# Substitutions in an antibody Fv designed against a HicB-like protein

The target was a protein from the Terrabacteria group containing a HicB-like antitoxin domain. Its binding site combined an acidic helix bearing an exposed phenylalanine, a set of strands with mixed polar and hydrophobic side chains, and neighbouring loops and helical residues.

Target sequence: MKYAVVYERTPNNYCAYAPDLPGCISTGKTWDDVREMIQEAITFHLEDMAENGEPVLLPRMSVGDAMAYHVESLSQAGEDIPDLETTFGTVEVEVATATSTAAPA

Starting antibody Fv: VH: EVQLVESGGGLVQPGGSLRLSCAASGFTFRRYSIHWVRQAPGKGLEWVASINGLDGSTSYADSVKGRFTISADTSKNTAYLQMNSLRAEDTAVYYCAREAFPVGSGSSTGSGMAYWGQGTLVTVSS VL: DIQMTQSPSSLSASVGDRVTITCRASQSVSLFLAWYQQKPGKAPKLLIYSANTLQSGVPSRFSGSRSGTDFTLTISSLQPEDFATYYCQQGLIGYTFGQGTKVEIK

Backbone model:
Amino acid sequence: MKYAVVYERTPNNYCAYAPDLPGCISTGKTWDDVREMIQEAITFHLEDMAENGEPVLLPRMSVGDAMAYHVESLSQAGEDIPDLETTFGTVEVEVATATSTAAPA
Amino acid sequence: EVQLVESGGGLVQPGGSLRLSCAASGFTFRRYSIHWVRQAPGKGLEWVASINGLDGSTSYADSVKGRFTISADTSKNTAYLQMNSLRAEDTAVYYCAREAFPVGSGSSTGSGMAYWGQGTLVTVSS
Amino acid sequence: DIQMTQSPSSLSASVGDRVTITCRASQSVSLFLAWYQQKPGKAPKLLIYSANTLQSGVPSRFSGSRSGTDFTLTISSLQPEDFATYYCQQGLIGYTFGQGTKVEIK
């Protein structure tokens, strides 16, 4: 499965989030670090959903959809949003990452 | 269900030491960050320390750096806060909290703390 | 350190009122902003994560928004159970809570 990811450079670090997985975020000291860490976070997010018996949220957004999502999230209050250097990409994760029996939570 | 239970609070003299424990259950410990957050009587919330369950990386508020140490025993699903050189201003209810969602390695970040214990009182008084 | 400046420090309101609470970050925190409710003698309860996403089980009268480094928690129609203290919290670089806003019955 390929999830779209939004990457931002902050004054202190790099951060990333996956729009299809609410709350799935990571930070890192370099671009390479944050790319690795968001992949780990997505994997863990999906494993946690599976272990809790929750429906796994499948990727629905393209990179273009994630760009639109990001721009909209900055302007929801209808005002000037500070520029951060932003990059978009995808992260591929294995579907069969669950390690537990699928039991209801 | 996700549960966090703090223990180890009590009365201690200034300059003393105390170790708090946070026993966790109902989730895969290594996927989440665990936080200590304190609240002095009648005051607001203050973040103290965090530990990443995956790689054991830690972060601290400036007010406790060098005096407090957060650690975890992943085999016991337990986080600890070792508090040394205690001061009167460290008097507070200490909460253990878990990050709402999984985070990656080396992260001292989060989108919110969704699960909280009931707190343990630490009183530093002569 | 990132400072979070919350306003007002307290307010009085009546049931049914629209209430807004503002939190300003000293620098960009991206979407790494949460809102909490706390009642006396209880642990904080997460209301909003990622600036504008409602936590499961939280009533839809609560909402969060972002305008640059300014964040707003809104209660569209205040209910009796909403009288509490509210905190914002950034989670991008370590964690910093705002000072809190006490919402009291008028």

All structures described here, and every gain, loss or neutral effect, were computational estimates rather than measurements. Residues are numbered sequentially along each chain, not by an antibody convention.

At the start, the heavy chain mainly faced the target helix carrying E40, F44, D48 and E51, while the light chain covered the target strands around C15 and I25. Each mutant was made from the best design so far, called the baseline, and compared with it.

## Heavy-chain S105->I and light-chain F32->Y

Heavy-chain S105, in CDR-H3, touched target M37 and hydrogen-bonded to target E40, while light-chain F32, in CDR-L1, lay against target C15, I25 and T27. The pairing of S105->I and F32->Y is worth a look, because it greatly impaired predicted binding. No reliable complex emerged, so contacts could not explain the loss. Removing a hydroxyl beside an acid and adding one at a hydrophobic patch were both possible causes.

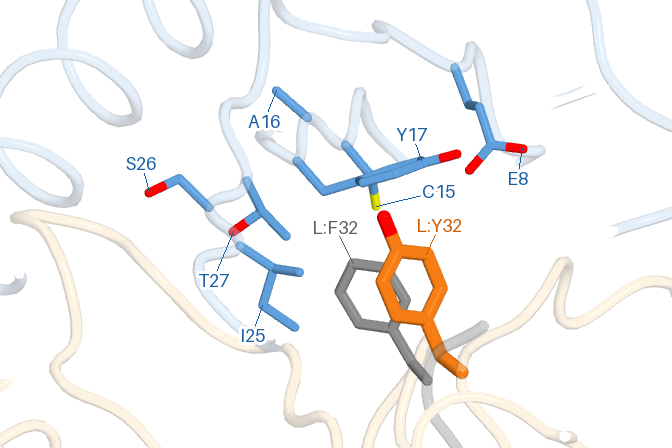
Light-chain F32->Y is shown near target C15, I25 and T27, with the old side chain gray, the new one orange and target residues blue. The close-ups each come from a single predicted structure, whose polar contacts are dashed; the text counts only contacts that most of the models share.

## Heavy-chain S105->Y and light-chain L92->H

Heavy-chain S105->Y replaced the serine bonded to target E40, and light-chain L92->H replaced a CDR-L3 leucine resting on target T10 and C15. For this mutant, predicted binding was far lower. The antibody could not be placed with confidence, although either ring may have been too bulky for its site.

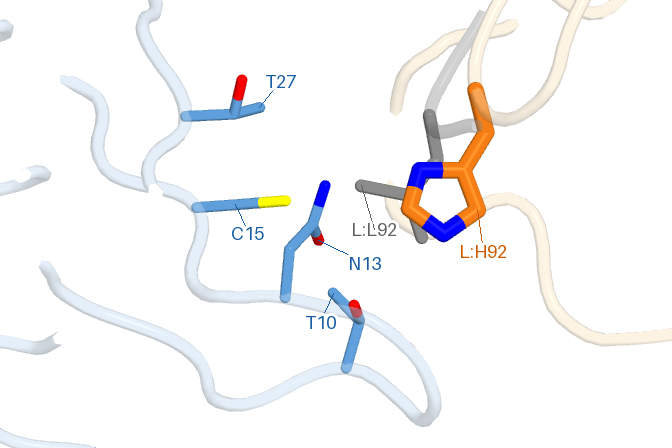
Light-chain L92->H is shown with target T10, N13, C15 and T27.

## Heavy-chain F101->H and light-chain T53->V

Heavy-chain F101, in CDR-H3, contacted target P22, G23 and H45, whereas light-chain T53, in CDR-L2, had no lasting partner. With F101->H and T53->V, the antibody was expected to bind more tightly, and both were carried forward. The histidine retained target G23 and H45, and the valine took over target P22, although heavy-chain S107 lost its hydrogen bond to target T27. A smaller, more polar ring may have suited the edge of the acidic helix, or the valine's hydrophobic contact may have helped.

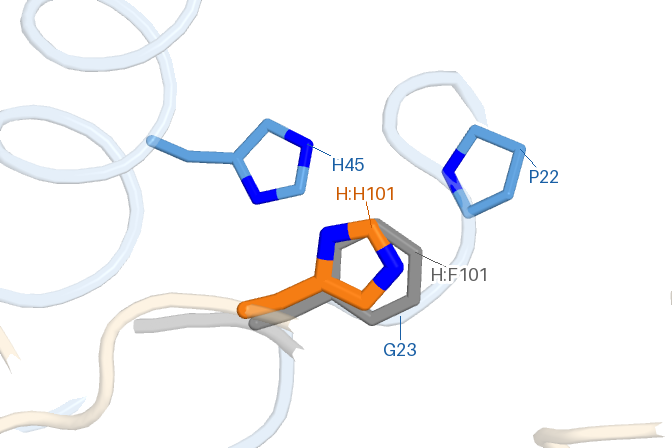
Heavy-chain F101->H is shown with target P22, G23 and H45.

## Light-chain S30->I and Y49->V

Light-chain S30, in CDR-L1, hydrogen-bonded to target E8, and light-chain Y49, in the framework, covered target P22 and G23. The predicted outcome of S30->I with Y49->V was a large loss of binding. Isoleucine touched the glutamate without bonding to it, and valine scarcely reached target G23. The mutant probably suffered from placing a nonpolar group against a charge, losing aromatic coverage, or both.

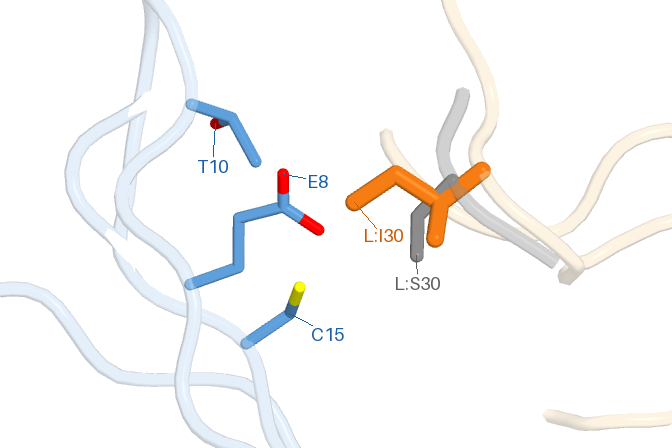
Light-chain S30->I is shown with target E8, T10 and C15.

## Heavy-chain Y32->K and H101->D

Heavy-chain Y32, in CDR-H1, hydrogen-bonded to target D48, and heavy-chain H101 sat against target G23 and H45. Y32->K with H101->D merits attention because it severely impaired modelled binding. Lysine formed a salt bridge with target D48, but heavy-chain R31 lost its own. Aspartate kept the histidine's contacts while bringing negative charge close to that same acid, so repulsion plausibly contributed.

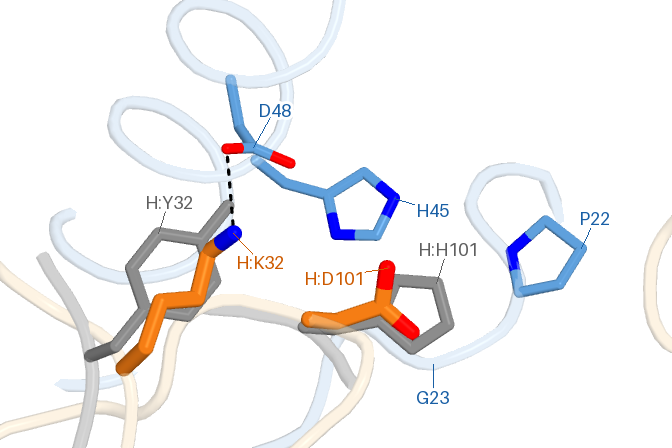
Heavy-chain H101->D and Y32->K are shown with target G23, H45 and D48.

## Heavy-chain P102->F and light-chain N52->Y

Heavy-chain P102, in CDR-H3, nestled against target F44, H45 and D48, while light-chain N52, in CDR-L2, made no persistent contact in the baseline. For P102->F with N52->Y, computed binding was lower. Phenylalanine met target E40 and F44 but left H45 and D48, and tyrosine hydrogen-bonded to target Y69. That bond may not have compensated for losing the compact proline.

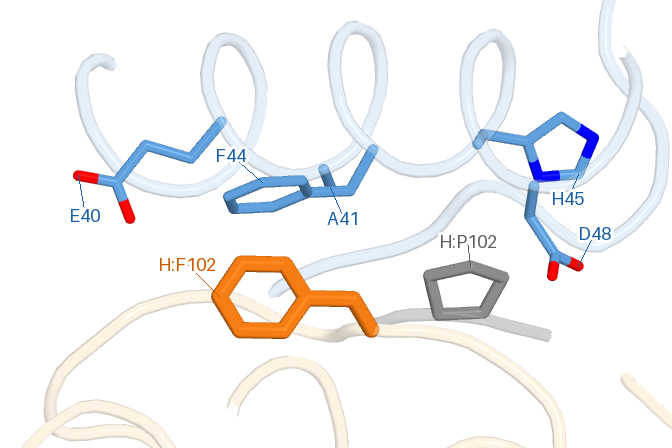
Heavy-chain P102->F is shown with target E40, F44, H45 and D48.

## Heavy-chain S111->I and light-chain S28->L

Heavy-chain S111, in CDR-H3, grazed target G23 and I25, and light-chain S28, in CDR-L1, touched target L84. With S111->I and S28->L, the antibody was expected to bind less tightly. Isoleucine packed more fully and leucine added target D83, while heavy-chain R31 left target F44. These contacts did not readily explain the decline.

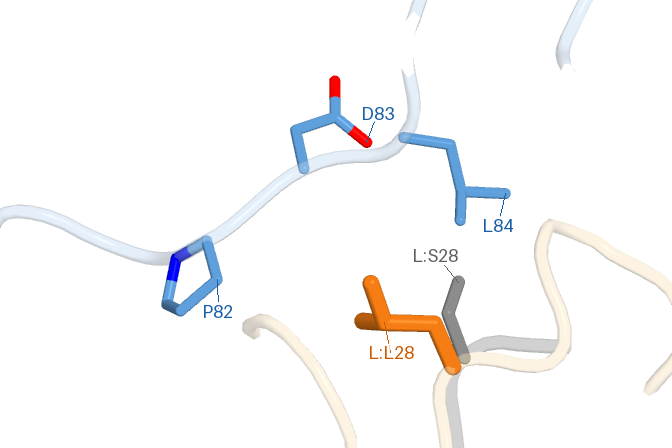
Light-chain S28->L is shown with target P82, D83 and L84.

## Heavy-chain Y32->D and light-chain L92->V

Heavy-chain Y32->D replaced a hydrogen-bond partner of target D48, and light-chain L92->V shortened the side chain on target T10 and C15. The predicted outcome was a loss of binding. Aspartate found no stable partner, and valine made a backbone hydrogen bond to target N13. The antibody shifted, separating heavy-chain H101 from target G23 and H45, and heavy-chain P102 from target F44. Repulsion from the acidic helix may have encouraged the movement.

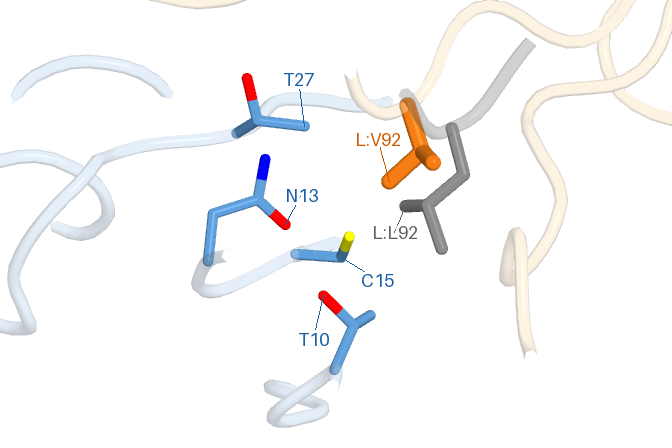
Light-chain L92->V is shown with target T10, N13 and C15.

## Heavy-chain L54->M and S111->Q

Heavy-chain L54, in CDR-H2, leaned on target F44, while heavy-chain S111 only brushed target G23 and I25. L54->M with S111->Q is instructive because it impaired predicted binding. Methionine preserved the leucine's contact and glutamine settled against target I25. Heavy-chain R31 again left target F44, but the cause of the decline remained unclear.

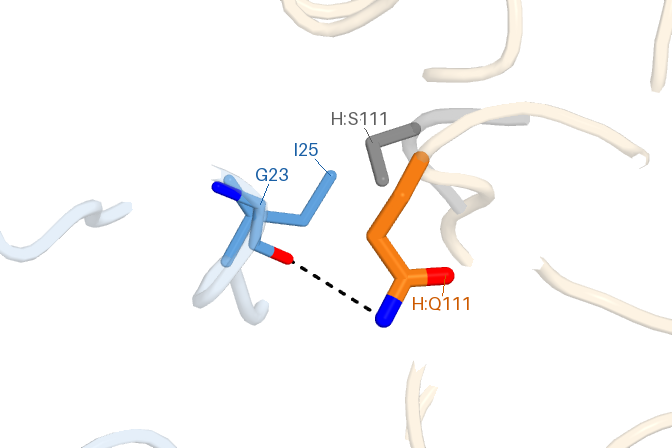
Heavy-chain S111->Q is shown with target G23 and I25.

## Heavy-chain S105->N and light-chain L92->I

Heavy-chain S105 hydrogen-bonded to target E40, and light-chain L92 touched target T10 and C15. For S105->N with L92->I, modelled binding was lower. Both replacements kept those interactions; asparagine added packing against target M37 and E40, and isoleucine a backbone hydrogen bond to target N13. The contacts offered no clear explanation.

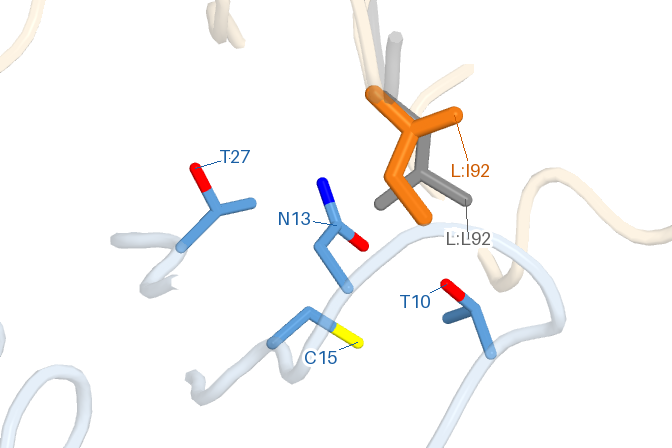
Light-chain L92->I is shown with target T10, N13 and C15.

## Heavy-chain G104->K and light-chain F32->W

Heavy-chain G104, in CDR-H3, lay just within reach of target S26, M37, E40 and A41, and light-chain F32 covered target C15, I25 and T27. With G104->K and F32->W, the antibody was expected to bind far less tightly. Lysine lay along the helix and formed a salt bridge with target E40, but heavy-chain S105 lost its hydrogen bonds there. Tryptophan exchanged target C15 and T27 for Y17. Either larger residue may have disrupted an existing fit.

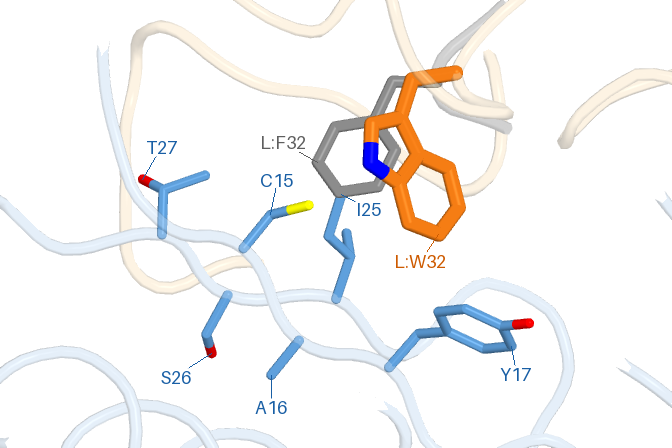
Light-chain F32->W is shown with target C15, Y17, I25 and T27.

## Heavy-chain G104->T and T109->A

Heavy-chain G104->T added a small side chain where glycine had skimmed the target helix, and heavy-chain T109->A trimmed a CDR-H3 residue lying on target T27. The predicted outcome was a gain in binding, and both substitutions entered the baseline. Threonine packed against target E40 and A41, while alanine hardly reached target T27. Light-chain S30 gained target C15, and light-chain R66 formed a salt bridge with target E8, although heavy-chain R31 lost target F44 and its bridge to D48. Threonine plausibly filled a small gap, but its contribution was not isolated.

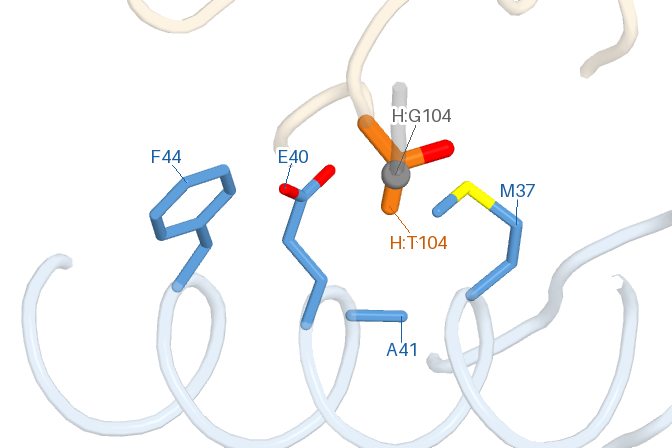
Heavy-chain G104->T is shown with target M37, E40, A41 and F44.

## Light-chain S28->D and F32->Y

Light-chain S28 now lightly touched target T10 and P11, while light-chain F32 still covered target C15, I25 and T27. S28->D with F32->Y deserves a look because it greatly impaired computed binding. Aspartate contacted target L84, and tyrosine kept target C15 and I25 but lost T27. Both mutants containing this tyrosine had fared very poorly, suggesting that its hydroxyl was hard to accommodate, though it was never tested alone.

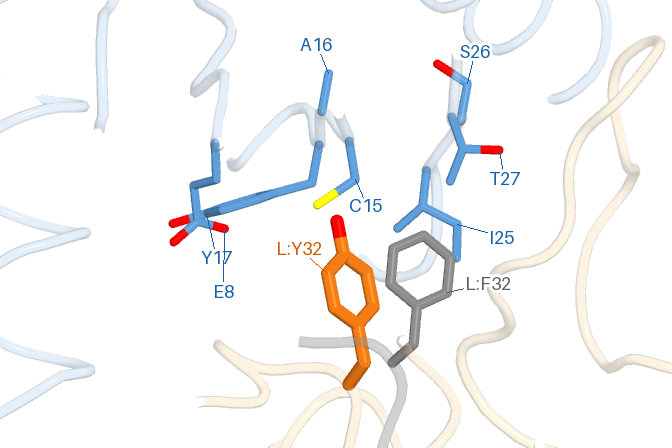
Light-chain F32->Y is shown with target C15, I25 and T27.

## Heavy-chain P102->V and T104->G

Heavy-chain P102 rested on target F44 and D48, and heavy-chain T104 on target E40 and A41. For P102->V with T104->G, predicted binding was lower. Valine retained the proline's partners, but glycine only grazed target E40 and F44, and the recently gained contacts of light-chain S30 and R66 disappeared. This supported a role for threonine, although losing proline's rigidity could also have mattered.

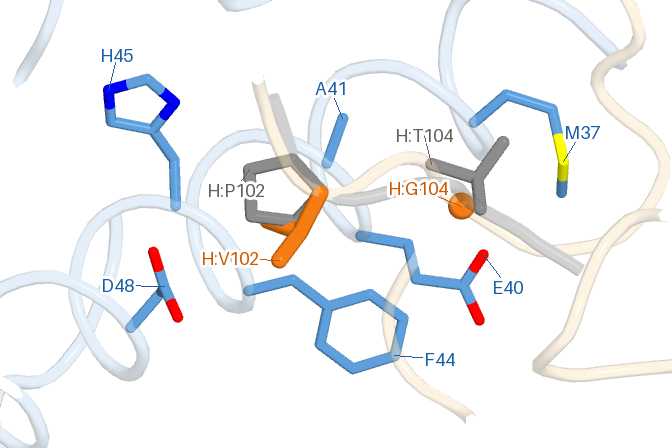
Heavy-chain P102->V and T104->G are shown with target E40, A41, F44 and D48.

## Heavy-chain T28->H and H101->T

Heavy-chain T28, in CDR-H1, hydrogen-bonded to target E51, and heavy-chain H101 contacted target G23 and H45. With T28->H and H101->T, the antibody was expected to bind about as tightly, and the baseline was unchanged. The new histidine maintained the bond to target E51, while the new threonine kept only target G23. A ring at heavy-chain position 101 therefore seemed dispensable, unless the substitutions offset each other.

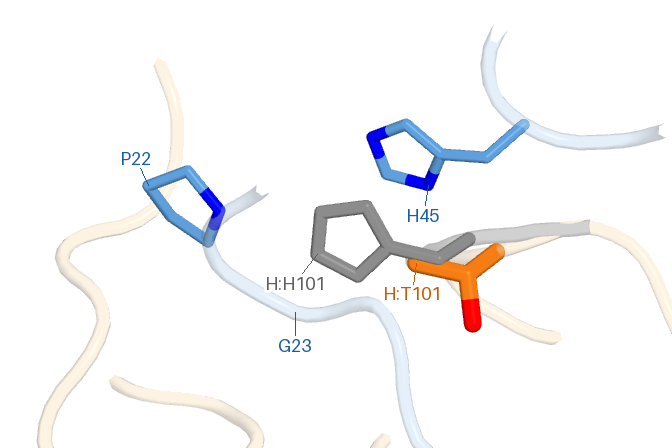
Heavy-chain H101->T is shown with target P22, G23 and H45.

## Heavy-chain S108->D and light-chain L92->N

Heavy-chain S108, in CDR-H3, had no regular target partner, while light-chain L92 lay on target T10 and C15. The predicted outcome of S108->D with L92->N was a gain in binding, and both were kept. Asparagine traded the leucine's packing for a hydrogen bond to target N13, suggesting that a small amide suited this polar part of the strand. Aspartate remained unengaged, though an indirect effect could not be excluded.

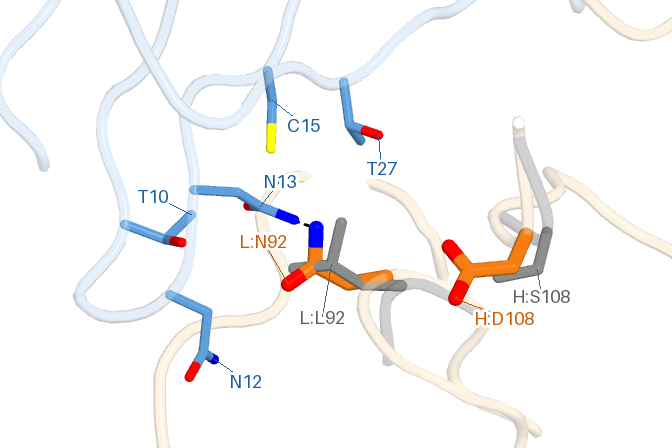
Light-chain L92->N and heavy-chain S108->D are shown with target T10, N12, N13, C15 and T27.

## Heavy-chain H101->V and T104->S

Heavy-chain H101->V removed the ring beside target G23 and H45, and heavy-chain T104->S removed a methyl group from the residue on target E40 and A41. This mutant is worth examining because it impaired predicted binding. Serine kept its neighbours and hydrogen-bonded to target S26, while valine lost target H45. Because that loss had been tolerated with threonine, valine's lack of polarity or serine's smaller volume may have mattered instead.

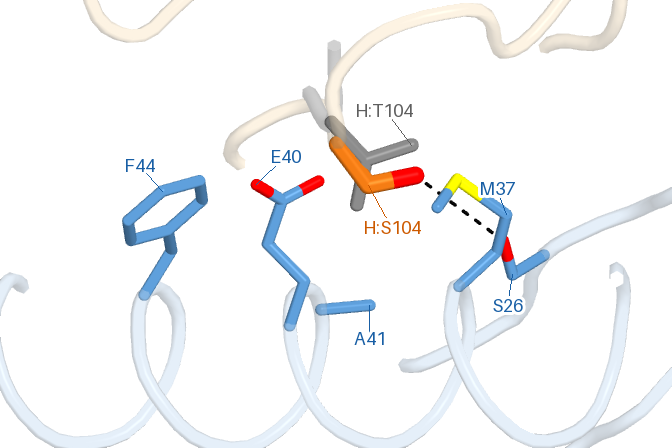
Heavy-chain T104->S is shown with target S26, E40 and A41.

## Heavy-chain R31->Q and light-chain N52->R

Heavy-chain R31, in CDR-H1, lay along target E47 and D48 and formed salt bridges with target E47 and E51. Light-chain N52 brushed target Y69 and S73. For R31->Q with N52->R, computed binding was lower. Glutamine scarcely reached target E47, and heavy-chain T28 lost its bond to target E51. The new arginine touched target Y69 and paired with target E72, apparently too little to replace the charge pairing on the acidic helix.

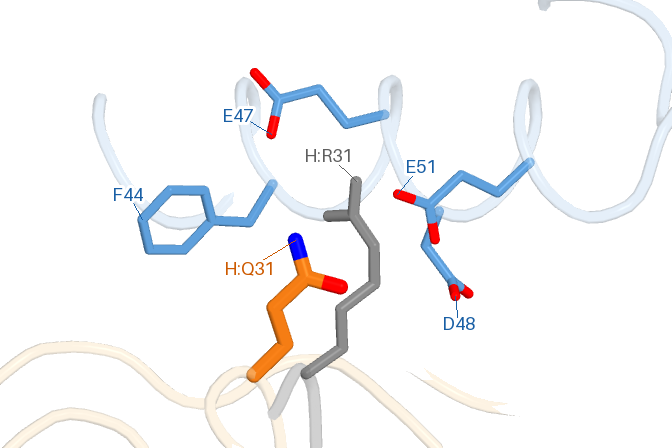
Heavy-chain R31->Q is shown with target F44, E47, D48 and E51.

## The resulting design

The best design combined heavy-chain F101->H, G104->T, S108->D and T109->A with light-chain T53->V and L92->N. It was predicted to bind far better than the starting antibody, and its interface was modelled with confidence.

Final sequence: VH: EVQLVESGGGLVQPGGSLRLSCAASGFTFRRYSIHWVRQAPGKGLEWVASINGLDGSTSYADSVKGRFTISADTSKNTAYLQMNSLRAEDTAVYYCAREAHPVTSGSDAGSGMAYWGQGTLVTVSS VL: DIQMTQSPSSLSASVGDRVTITCRASQSVSLFLAWYQQKPGKAPKLLIYSANVLQSGVPSRFSGSRSGTDFTLTISSLQPEDFATYYCQQGNIGYTFGQGTKVEIK

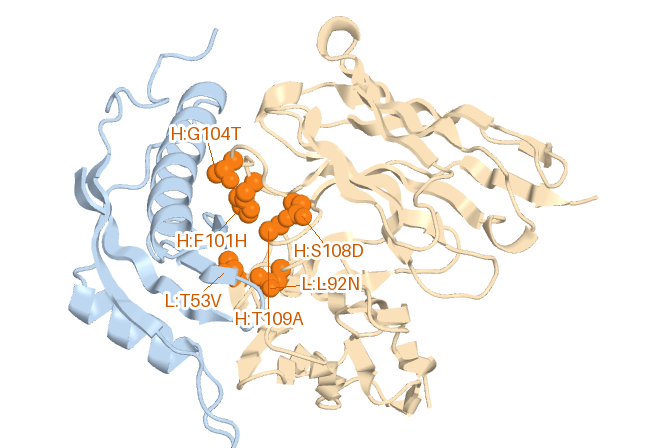
The whole final complex is shown with the target pale blue, the antibody pale orange and side chains that differ from the start as orange spheres.

## What the predictions favoured

Along the acidic helix, the predictions favoured positive charge and hydrogen bonding: heavy-chain R31 against target E47 and E51, supported by heavy-chain T28 and Y32. Heavy-chain L54 and P102 supplied nonpolar packing on target F44, and heavy-chain H101 met target G23 and H45. Beside target E40, the preference was for the small hydroxyl-bearing heavy-chain T104 and S105.

On the strands, they favoured light-chain F32 over target C15, I25 and T27, surrounded by polar partners: light-chain S30 and R66 for target E8, and light-chain N92 for target N13. Light-chain Y49 provided aromatic cover for target P22 and G23.

Because substitutions came in pairs, these individual preferences remained inferences. The predictions argued against acids near target D48, bulky residues at heavy-chain positions 102, 104 and 105, enlarging light-chain F32 or heavy-chain S111, and adding contacts at the expense of established hydrogen bonds to target E8 and E40.